# Designing a minibinder against pseudouridine synthase

The target is a pseudouridine synthase from Kiritimatiella glycovorans, possibly a single domain of the protein.

Target sequence: MIAGGRIQVNGETVCEQGIKVDPVQDDIRMDGRVVRRESKVVYILNKPPGVMCTNDDPQSRPLYRDLFPADAGRLFPVGRLDCMSEGLLLVTNDGDLAHRLMHPRYGFHKTYLARTPDRVTAEQMKRMEQGVEEGGERLRALRVRRERGAGPGTRLRIVLGEGRNRHIRRMFKALGLRIDRLKRVKLGPLVLGGLPQGSWRELRPQELRQLQVSSHQRDA

Starting binder, 68 residues: MRARRRARRLAKRLRRFARRRFTNPGLLRILDRELDRLEAGTLDPDMPNYSPVIRWLIDEYEEAEGLR

Modelled complex:
Amino acid sequence: MIAGGRIQVNGETVCEQGIKVDPVQDDIRMDGRVVRRESKVVYILNKPPGVMCTNDDPQSRPLYRDLFPADAGRLFPVGRLDCMSEGLLLVTNDGDLAHRLMHPRYGFHKTYLARTPDRVTAEQMKRMEQGVEEGGERLRALRVRRERGAGPGTRLRIVLGEGRNRHIRRMFKALGLRIDRLKRVKLGPLVLGGLPQGSWRELRPQELRQLQVSSHQRDA
Amino acid sequence: MRARRRARRLAKRLRRFARRRFTNPGLLRILDRELDRLEAGTLDPDMPNYSPVIRWLIDEYEEAEGLR
Repeated sequence: MIAGGRIQVNGETVCEQGIKVDPVQDDIRMDGRVVRRESKVVYILNKPPGVMCTNDDPQSRPLYRDLFPADAGRLFPVGRLDCMSEGLLLVTNDGDLAHRLMHPRYGFHKTYLARTPDRVTAEQMKRMEQGVEEGGERLRALRVRRERGAGPGTRLRIVLGEGRNRHIRRMFKALGLRIDRLKRVKLGPLVLGGLPQGSWRELRPQELRQLQVSSHQRDA
Repeated sequence: MRARRRARRLAKRLRRFARRRFTNPGLLRILDRELDRLEAGTLDPDMPNYSPVIRWLIDEYEEAEGLR
């Protein structure tokens, strides 16, 4: 909304209410000073272990936002990964979008790769799919499959329909299994792919549309 | 004394490794800061998991060198 008659758009003082401006393409000024609106963006981050998914840590541990340039502005994580978990985290400068995408009605499935030094039996995998009791909750995976990988131990691909606090780690605890690495590789329609550890990129327009289409369809 | 010298040697190796392995400037700044703390003795060298990101960096280094 233009008020006061001191706003300049592309070098012209604007005196009319209701004039449409494009804050990305138009040169907008107030009293000769550039007024810029921050473009809304969503990033995909391959979060390394040991980095916190919070904007405030009393212990001053490394934060996910420290992986972004200082001029990225205020950022919000979409959902969480445990400190020692790694992989796909959405990050955005759009707090309203972050809040909407975290709503349980979207029901995004999440896919993880878990690595354990232990042998995992078929019976233990079946129990993960049926549900295990831990901490007064029943913890269930939608699907658990063995994954080929380098090195000793077992790799499992685990799909969750819900994301309870420390869900997979608590499932492993209940079954007496240790966990070396836990990496989220898929979140709804988004796949982490070959993005290097600690790196981030903007979502492609098609990826953003796929997230928003799912959101609208669920709301309808 | 011996622990401090070991921590300094470890930090040098890890810093070189990190610069070869990672390109994100923010990540390199995080790692440099935590490695500075290790060198200065403000991390406990006898408890390597005290700094989770350093524990992770050590694991990456050992896997890349075939030590795990």

The site on the target combines proline-bearing loops (P48, P49, P62), a helical patch (D66, L67), the stretch from Q197 to S199, and two strand arginines (R115, R181). All structures here are computed models, and every outcome is a prediction drawn from them, not a measurement. Each variant is made from the template, meaning the best design so far, and compared with it. Substitutions are always in the binder.

## The loop after helix 1 and the helical face

F22N replaces a loop phenylalanine that only grazes target Q197. Against the target, this variant is predicted to perform worse than the template. N22 has no stable contact. Binder L27 gains target P48, while binder V53 and W56 lose target G50 and P48, respectively. The ring may help position the loop.

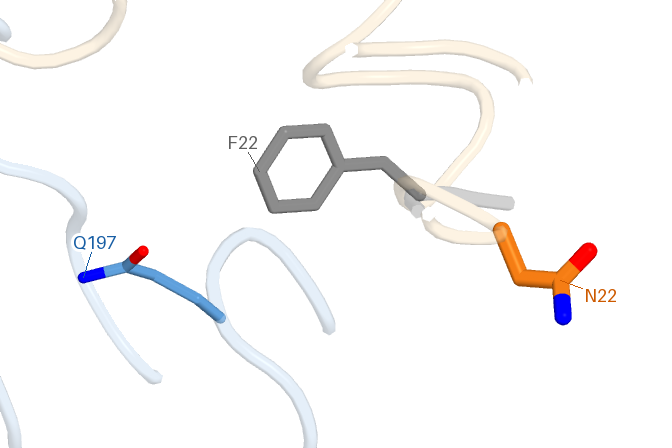
F22N near target Q197, with the old side chain gray, the new one orange and target residues blue. These views use one predicted model apiece and draw its polar contacts as dashes; a bond that most other predictions lack is treated as absent in the text.

E60R reverses the charge of a helix 3 glutamate that forms a salt bridge with target R181. The predicted effect is unfavorable. R60 now sits near that arginine, and binder E63 loses its bridge to target R115. Repulsion in place of attraction is the likely cause.

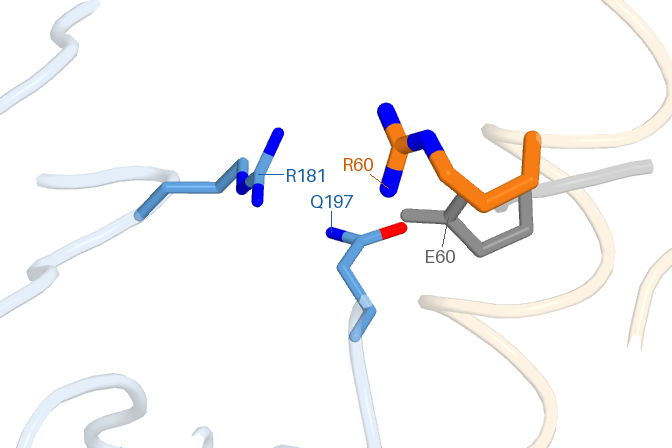
E60R with target R181 and Q197.

L27V shortens a helix 2 leucine that rests against target L67. Relative to the template, it is likely to be highly detrimental to binding. The modeled binder finds no reliable placement. Valine is still hydrophobic, so its shorter reach or poorer fit to a helix may be responsible.

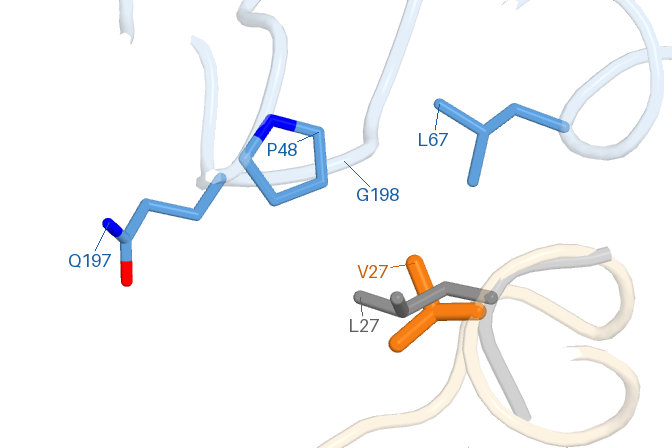
L27V with target P48, L67, Q197 and G198.

F22T puts a small polar residue in place of the ring that brushes target Q197. Predicted binding deteriorates. T22 holds no contact, and binder W56 loses target P48. New hydrogen bonds, from binder N24 to target S199 and binder R29 to the backbone of target D66, apparently do not make up for the missing nonpolar side chain.

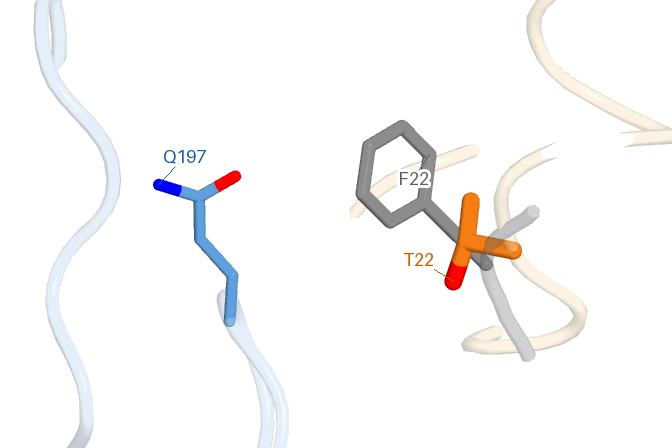
F22T beside target Q197.

R33V removes a helix 2 arginine in glancing contact with target S60, R61, P62 and D66. The variant is expected to perform on par with the template and is not kept. V33 makes no lasting contact, which suggests that the arginine adds little in this design.

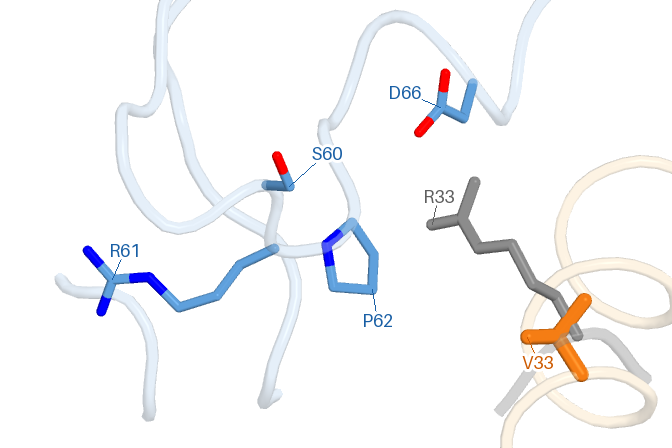
R33V with target S60, R61, P62 and D66.

E60H exchanges the glutamate paired with target R181 for a mostly neutral histidine. The computed effect is unfavorable. H60 hydrogen-bonds to target Q197, but the salt bridge is gone and binder V53 leaves target G50. Losing the negative charge seems costly even without adding a positive one.

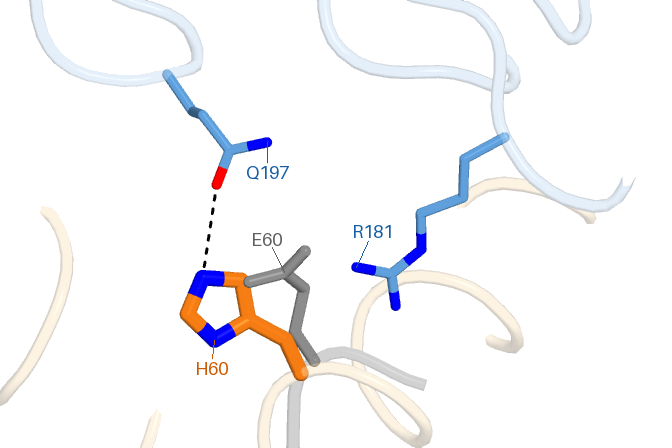
E60H with target R181 and Q197.

F22V trades the ring at the edge of target Q197 for a small hydrophobic group. It is predicted to be neutral for binding, so the template stands. V22 has no stable contact. Binder T23 hydrogen-bonds to target S199, binder L27 shifts from target L67 to P48 and Q197, and binder I30 loses target D66 and L67. Valine and threonine have similar shapes, so their different outcomes point to polarity.

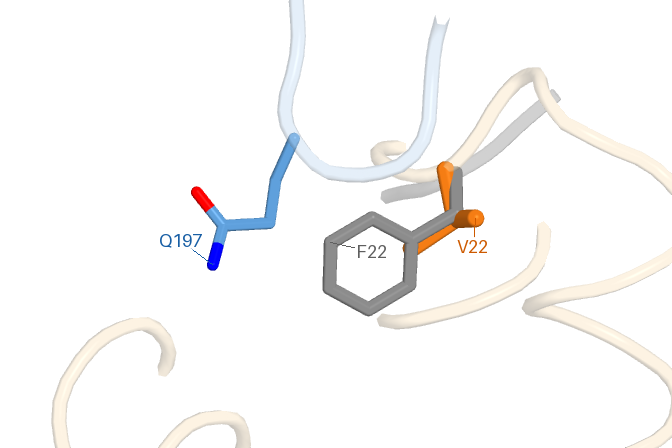
F22V beside target Q197.

N24G removes the side chain of a loop asparagine that hydrogen-bonds to the backbone of target L67 and lies against target G198. Predicted binding improves, and this variant becomes the template. G24 only skims target S199, but binder R29 now hydrogen-bonds to the backbone of target D66 and F68, and binder L27 moves from target L67 to P48. A smaller residue may let helix 2 settle more favorably.

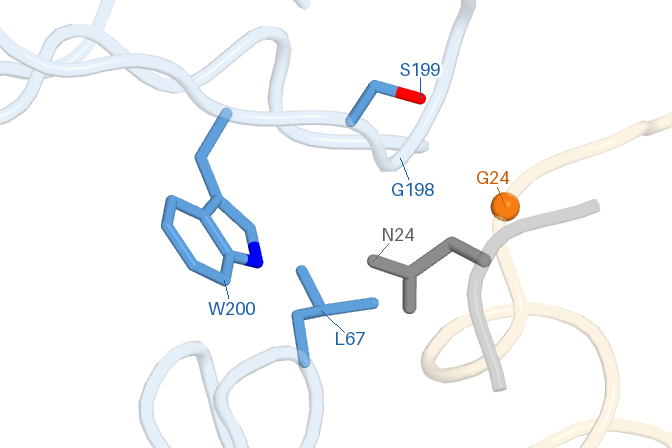
N24G with target L67, G198, S199 and W200.

## Around target G198 and R181

L27E introduces an acid where leucine now nestles against target P48 and G198. The variant is predicted to perform far worse than the template. No dependable bound arrangement emerges, plausibly because a carboxylate is costly to strip of water in a spot suited to a hydrocarbon.

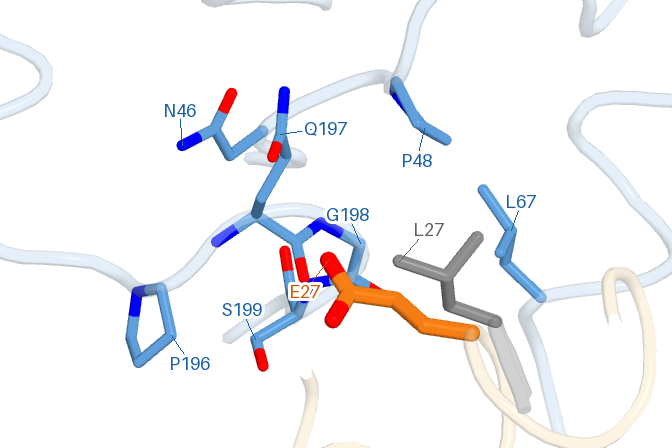
L27E laid onto the template's pose, with target P48, L67, Q197 and G198 among the residues drawn.

E60K places a lysine where glutamate bridges to target R181. The prediction is unfavorable. K60 finds no steady partner, and as with arginine and histidine, the lost charge pair is the simplest explanation.

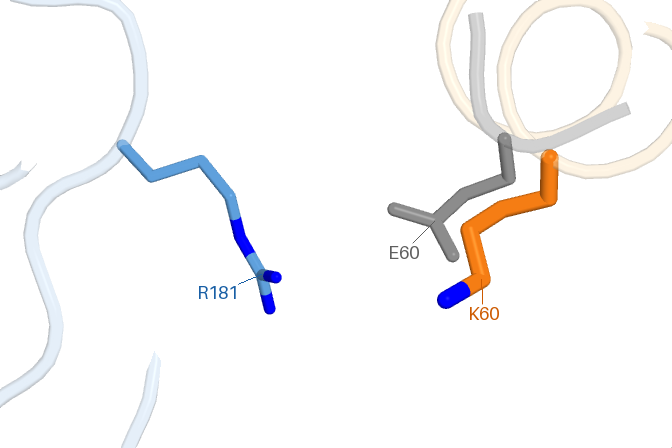
E60K beside target R181.

G24S adds a short hydroxyl-bearing side chain to the glycine that skims target S199. It is predicted to be beneficial for binding and is carried forward as the template. S24 sits against target G198 and hydrogen-bonds to its backbone. Serine seems small enough to preserve the arrangement seen with glycine while adding an anchor of its own.

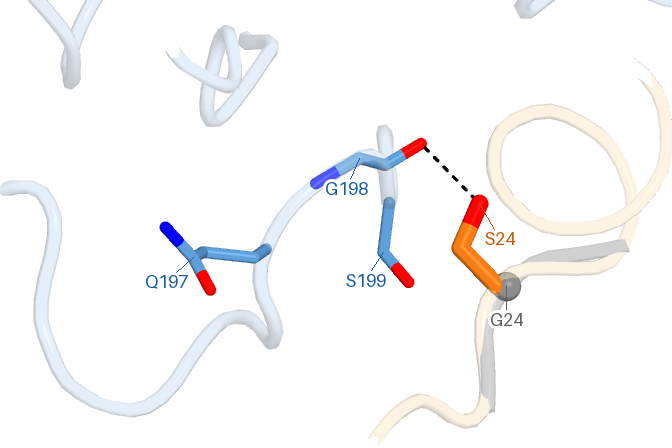
G24S with target Q197, G198 and S199.

## Helix 2 and the loop before helix 3

E34P puts proline into helix 2, where glutamate leans on target P62. Modeled binding deteriorates. P34 does not keep that contact, and binder R33 loses the salt bridge it makes with target D66 in this template. Proline lacks a backbone amide hydrogen and probably distorts the helix, so this does not show that glutamate itself is required.

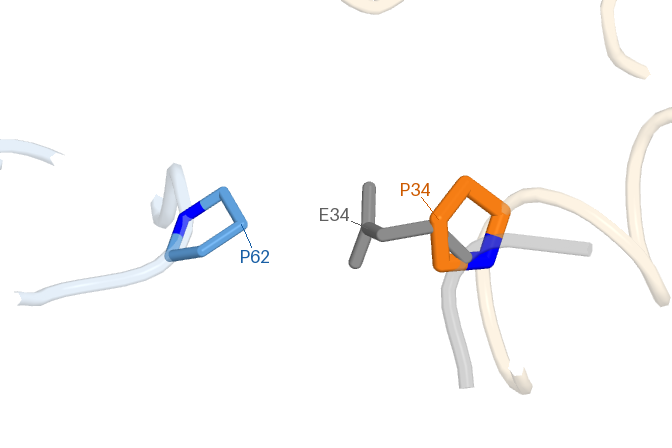
E34P beside target P62.

L27Q puts a neutral amide in place of the leucine, which in this template contacts target P48 and Q197. The variant is predicted to perform far worse. Q27 keeps both contacts and adds a hydrogen bond to target Q197, while binder E60 loses its bridge to target R181. The extra bond appears to be a poor trade for leucine's nonpolar fit and that charge pair.

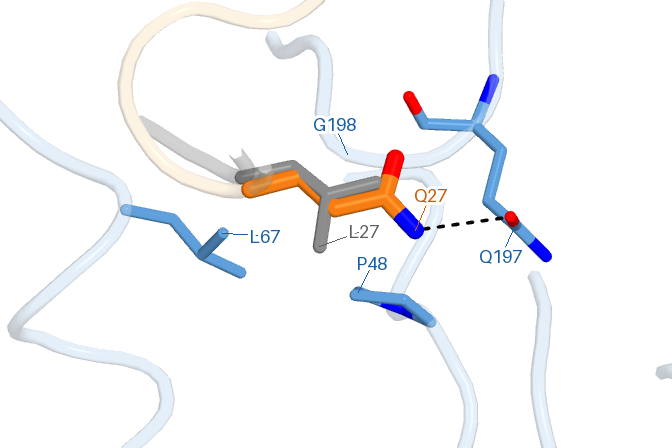
L27Q with target P48, L67, Q197 and G198.

N49D adds a negative charge at a loop position with no persistent target contact. No appreciable effect is predicted, and the template is unchanged. D49 is equally unengaged, probably because it lies outside the interface.

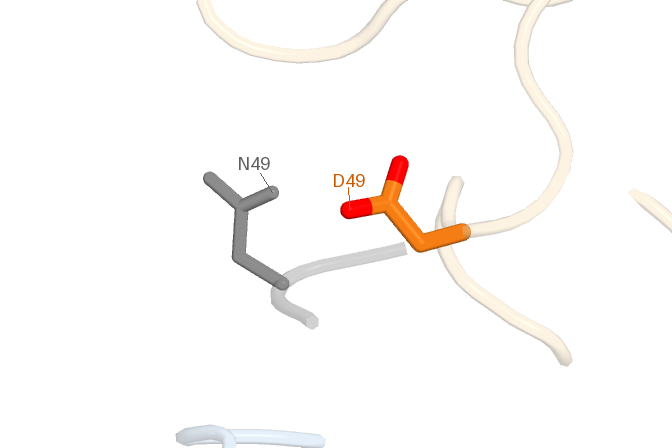
N49D, with the template laid onto the variant's pose and no target residue close enough to draw.

L27R brings a long, positive side chain to the leucine's place against target P48 and Q197. It is expected to be highly detrimental to binding. The model yields no trustworthy placement for the binder. Taken with valine, glutamate and glutamine, this suggests that the position needs both leucine's shape and its hydrophobicity.

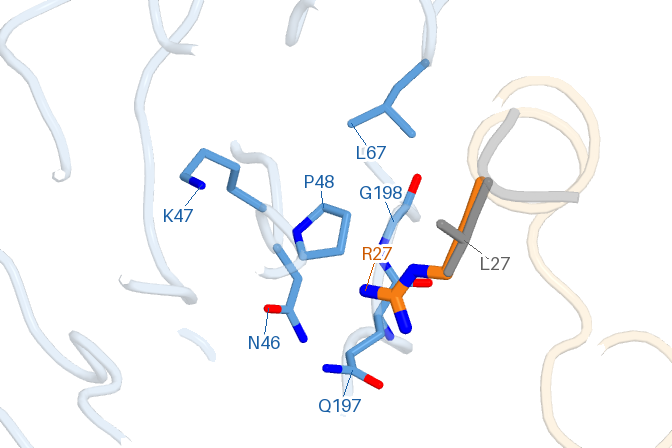
L27R laid onto the template's pose, with target N46, K47, P48, L67, Q197 and G198.

## Aromatic residues beside target Q197

F22W enlarges the ring that grazes target Q197. Predicted binding remains comparable, and the substitution is not kept. W22 hydrogen-bonds to target Q197, and binder W56 regains target P48. These added contacts bring no clear advantage, though the result fits a position that accepts hydrophobic residues of varied size.

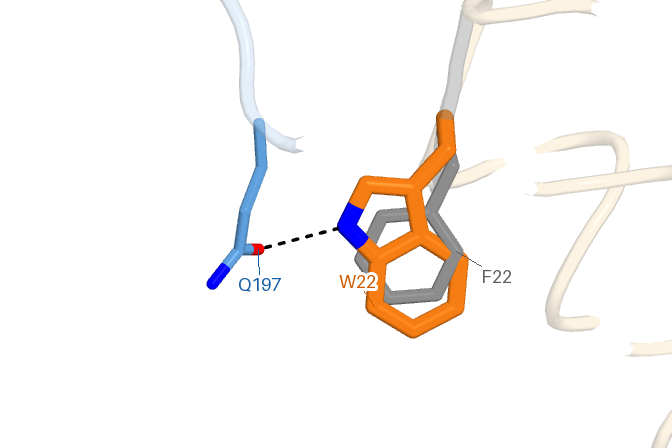
F22W beside target Q197.

W56H shrinks a helix 3 ring that lies against target P49 and Q197. The variant is predicted to perform on par with the template, which keeps its tryptophan. H56 still meets target P49 and now hydrogen-bonds to target Q197, perhaps offsetting the smaller surface.

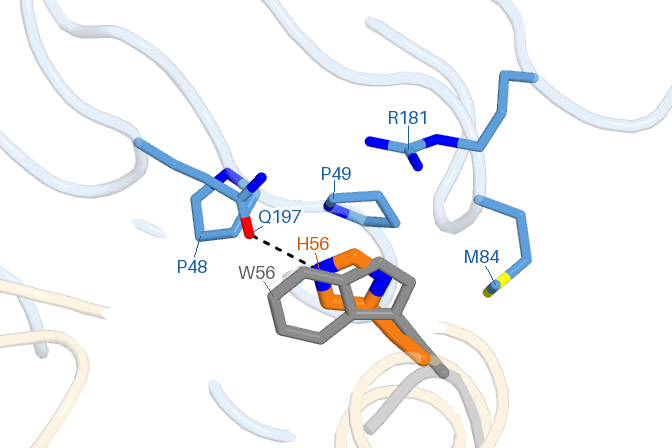
W56H with target P48, P49, M84, R181 and Q197.

F22N, now in the template carrying S24, again replaces the ring that brushes target Q197. The predicted effect is unfavorable. N22 has no stable contact, although binder S24 gains a hydrogen bond to the backbone of target Q197. The contacts do not explain the decline, which may arise within the binder's own loop.

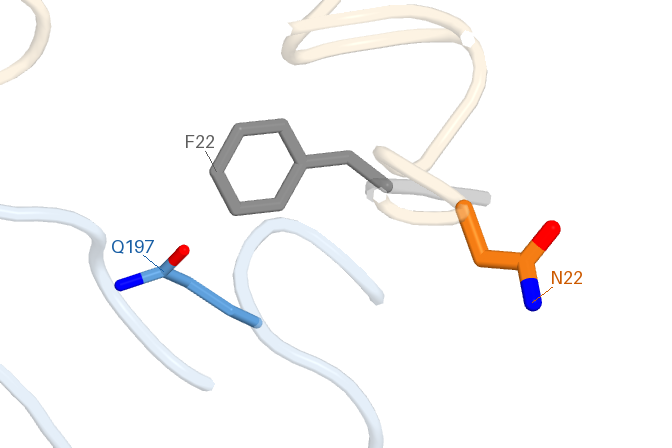
F22N beside target Q197.

## The whole interface

The best design carries N24S, reached through N24G and then G24S. With this single net substitution, it is predicted to bind far better than the starting binder, and its interface is modeled with confidence.

Final binder: MRARRRARRLAKRLRRFARRRFTSPGLLRILDRELDRLEAGTLDPDMPNYSPVIRWLIDEYEEAEGLR

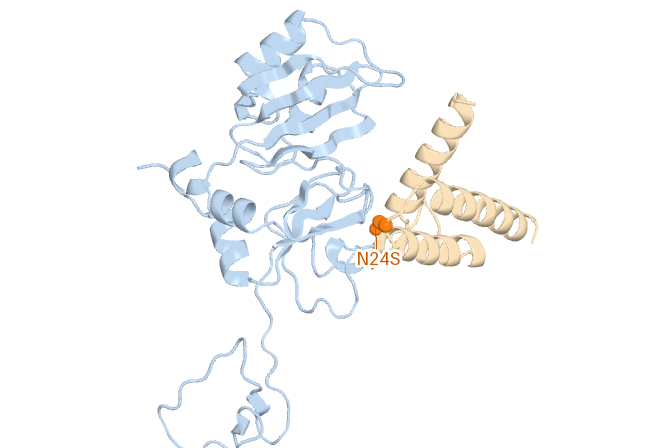
The whole final complex, with the target pale blue, the binder pale orange and the side chain that differs from the start as orange spheres.

The predictions favor, above all, leucine at binder position 27, seated against target P48 and Q197. They also favor a small residue at 24, preferably serine bonded to the backbone of target G198, and glutamate at 60 to pair with target R181. Binder position 22 does best with a hydrophobic side chain despite touching little, while 56 accepts either tryptophan or histidine against target P49.

In the final model, helix 2 adds support: binder R29 bonds to the backbone of target D66 and F68, binder R33 pairs with target D66, and binder I30 and E34 rest on target P62. On helix 3, binder E63 bridges to target R115 and R181. The individual value of these contacts is not established.

The predictions argue against shortening binder L27 or making it polar or charged, against asparagine or threonine at 22, against removing the negative charge at 60, and against proline at 34.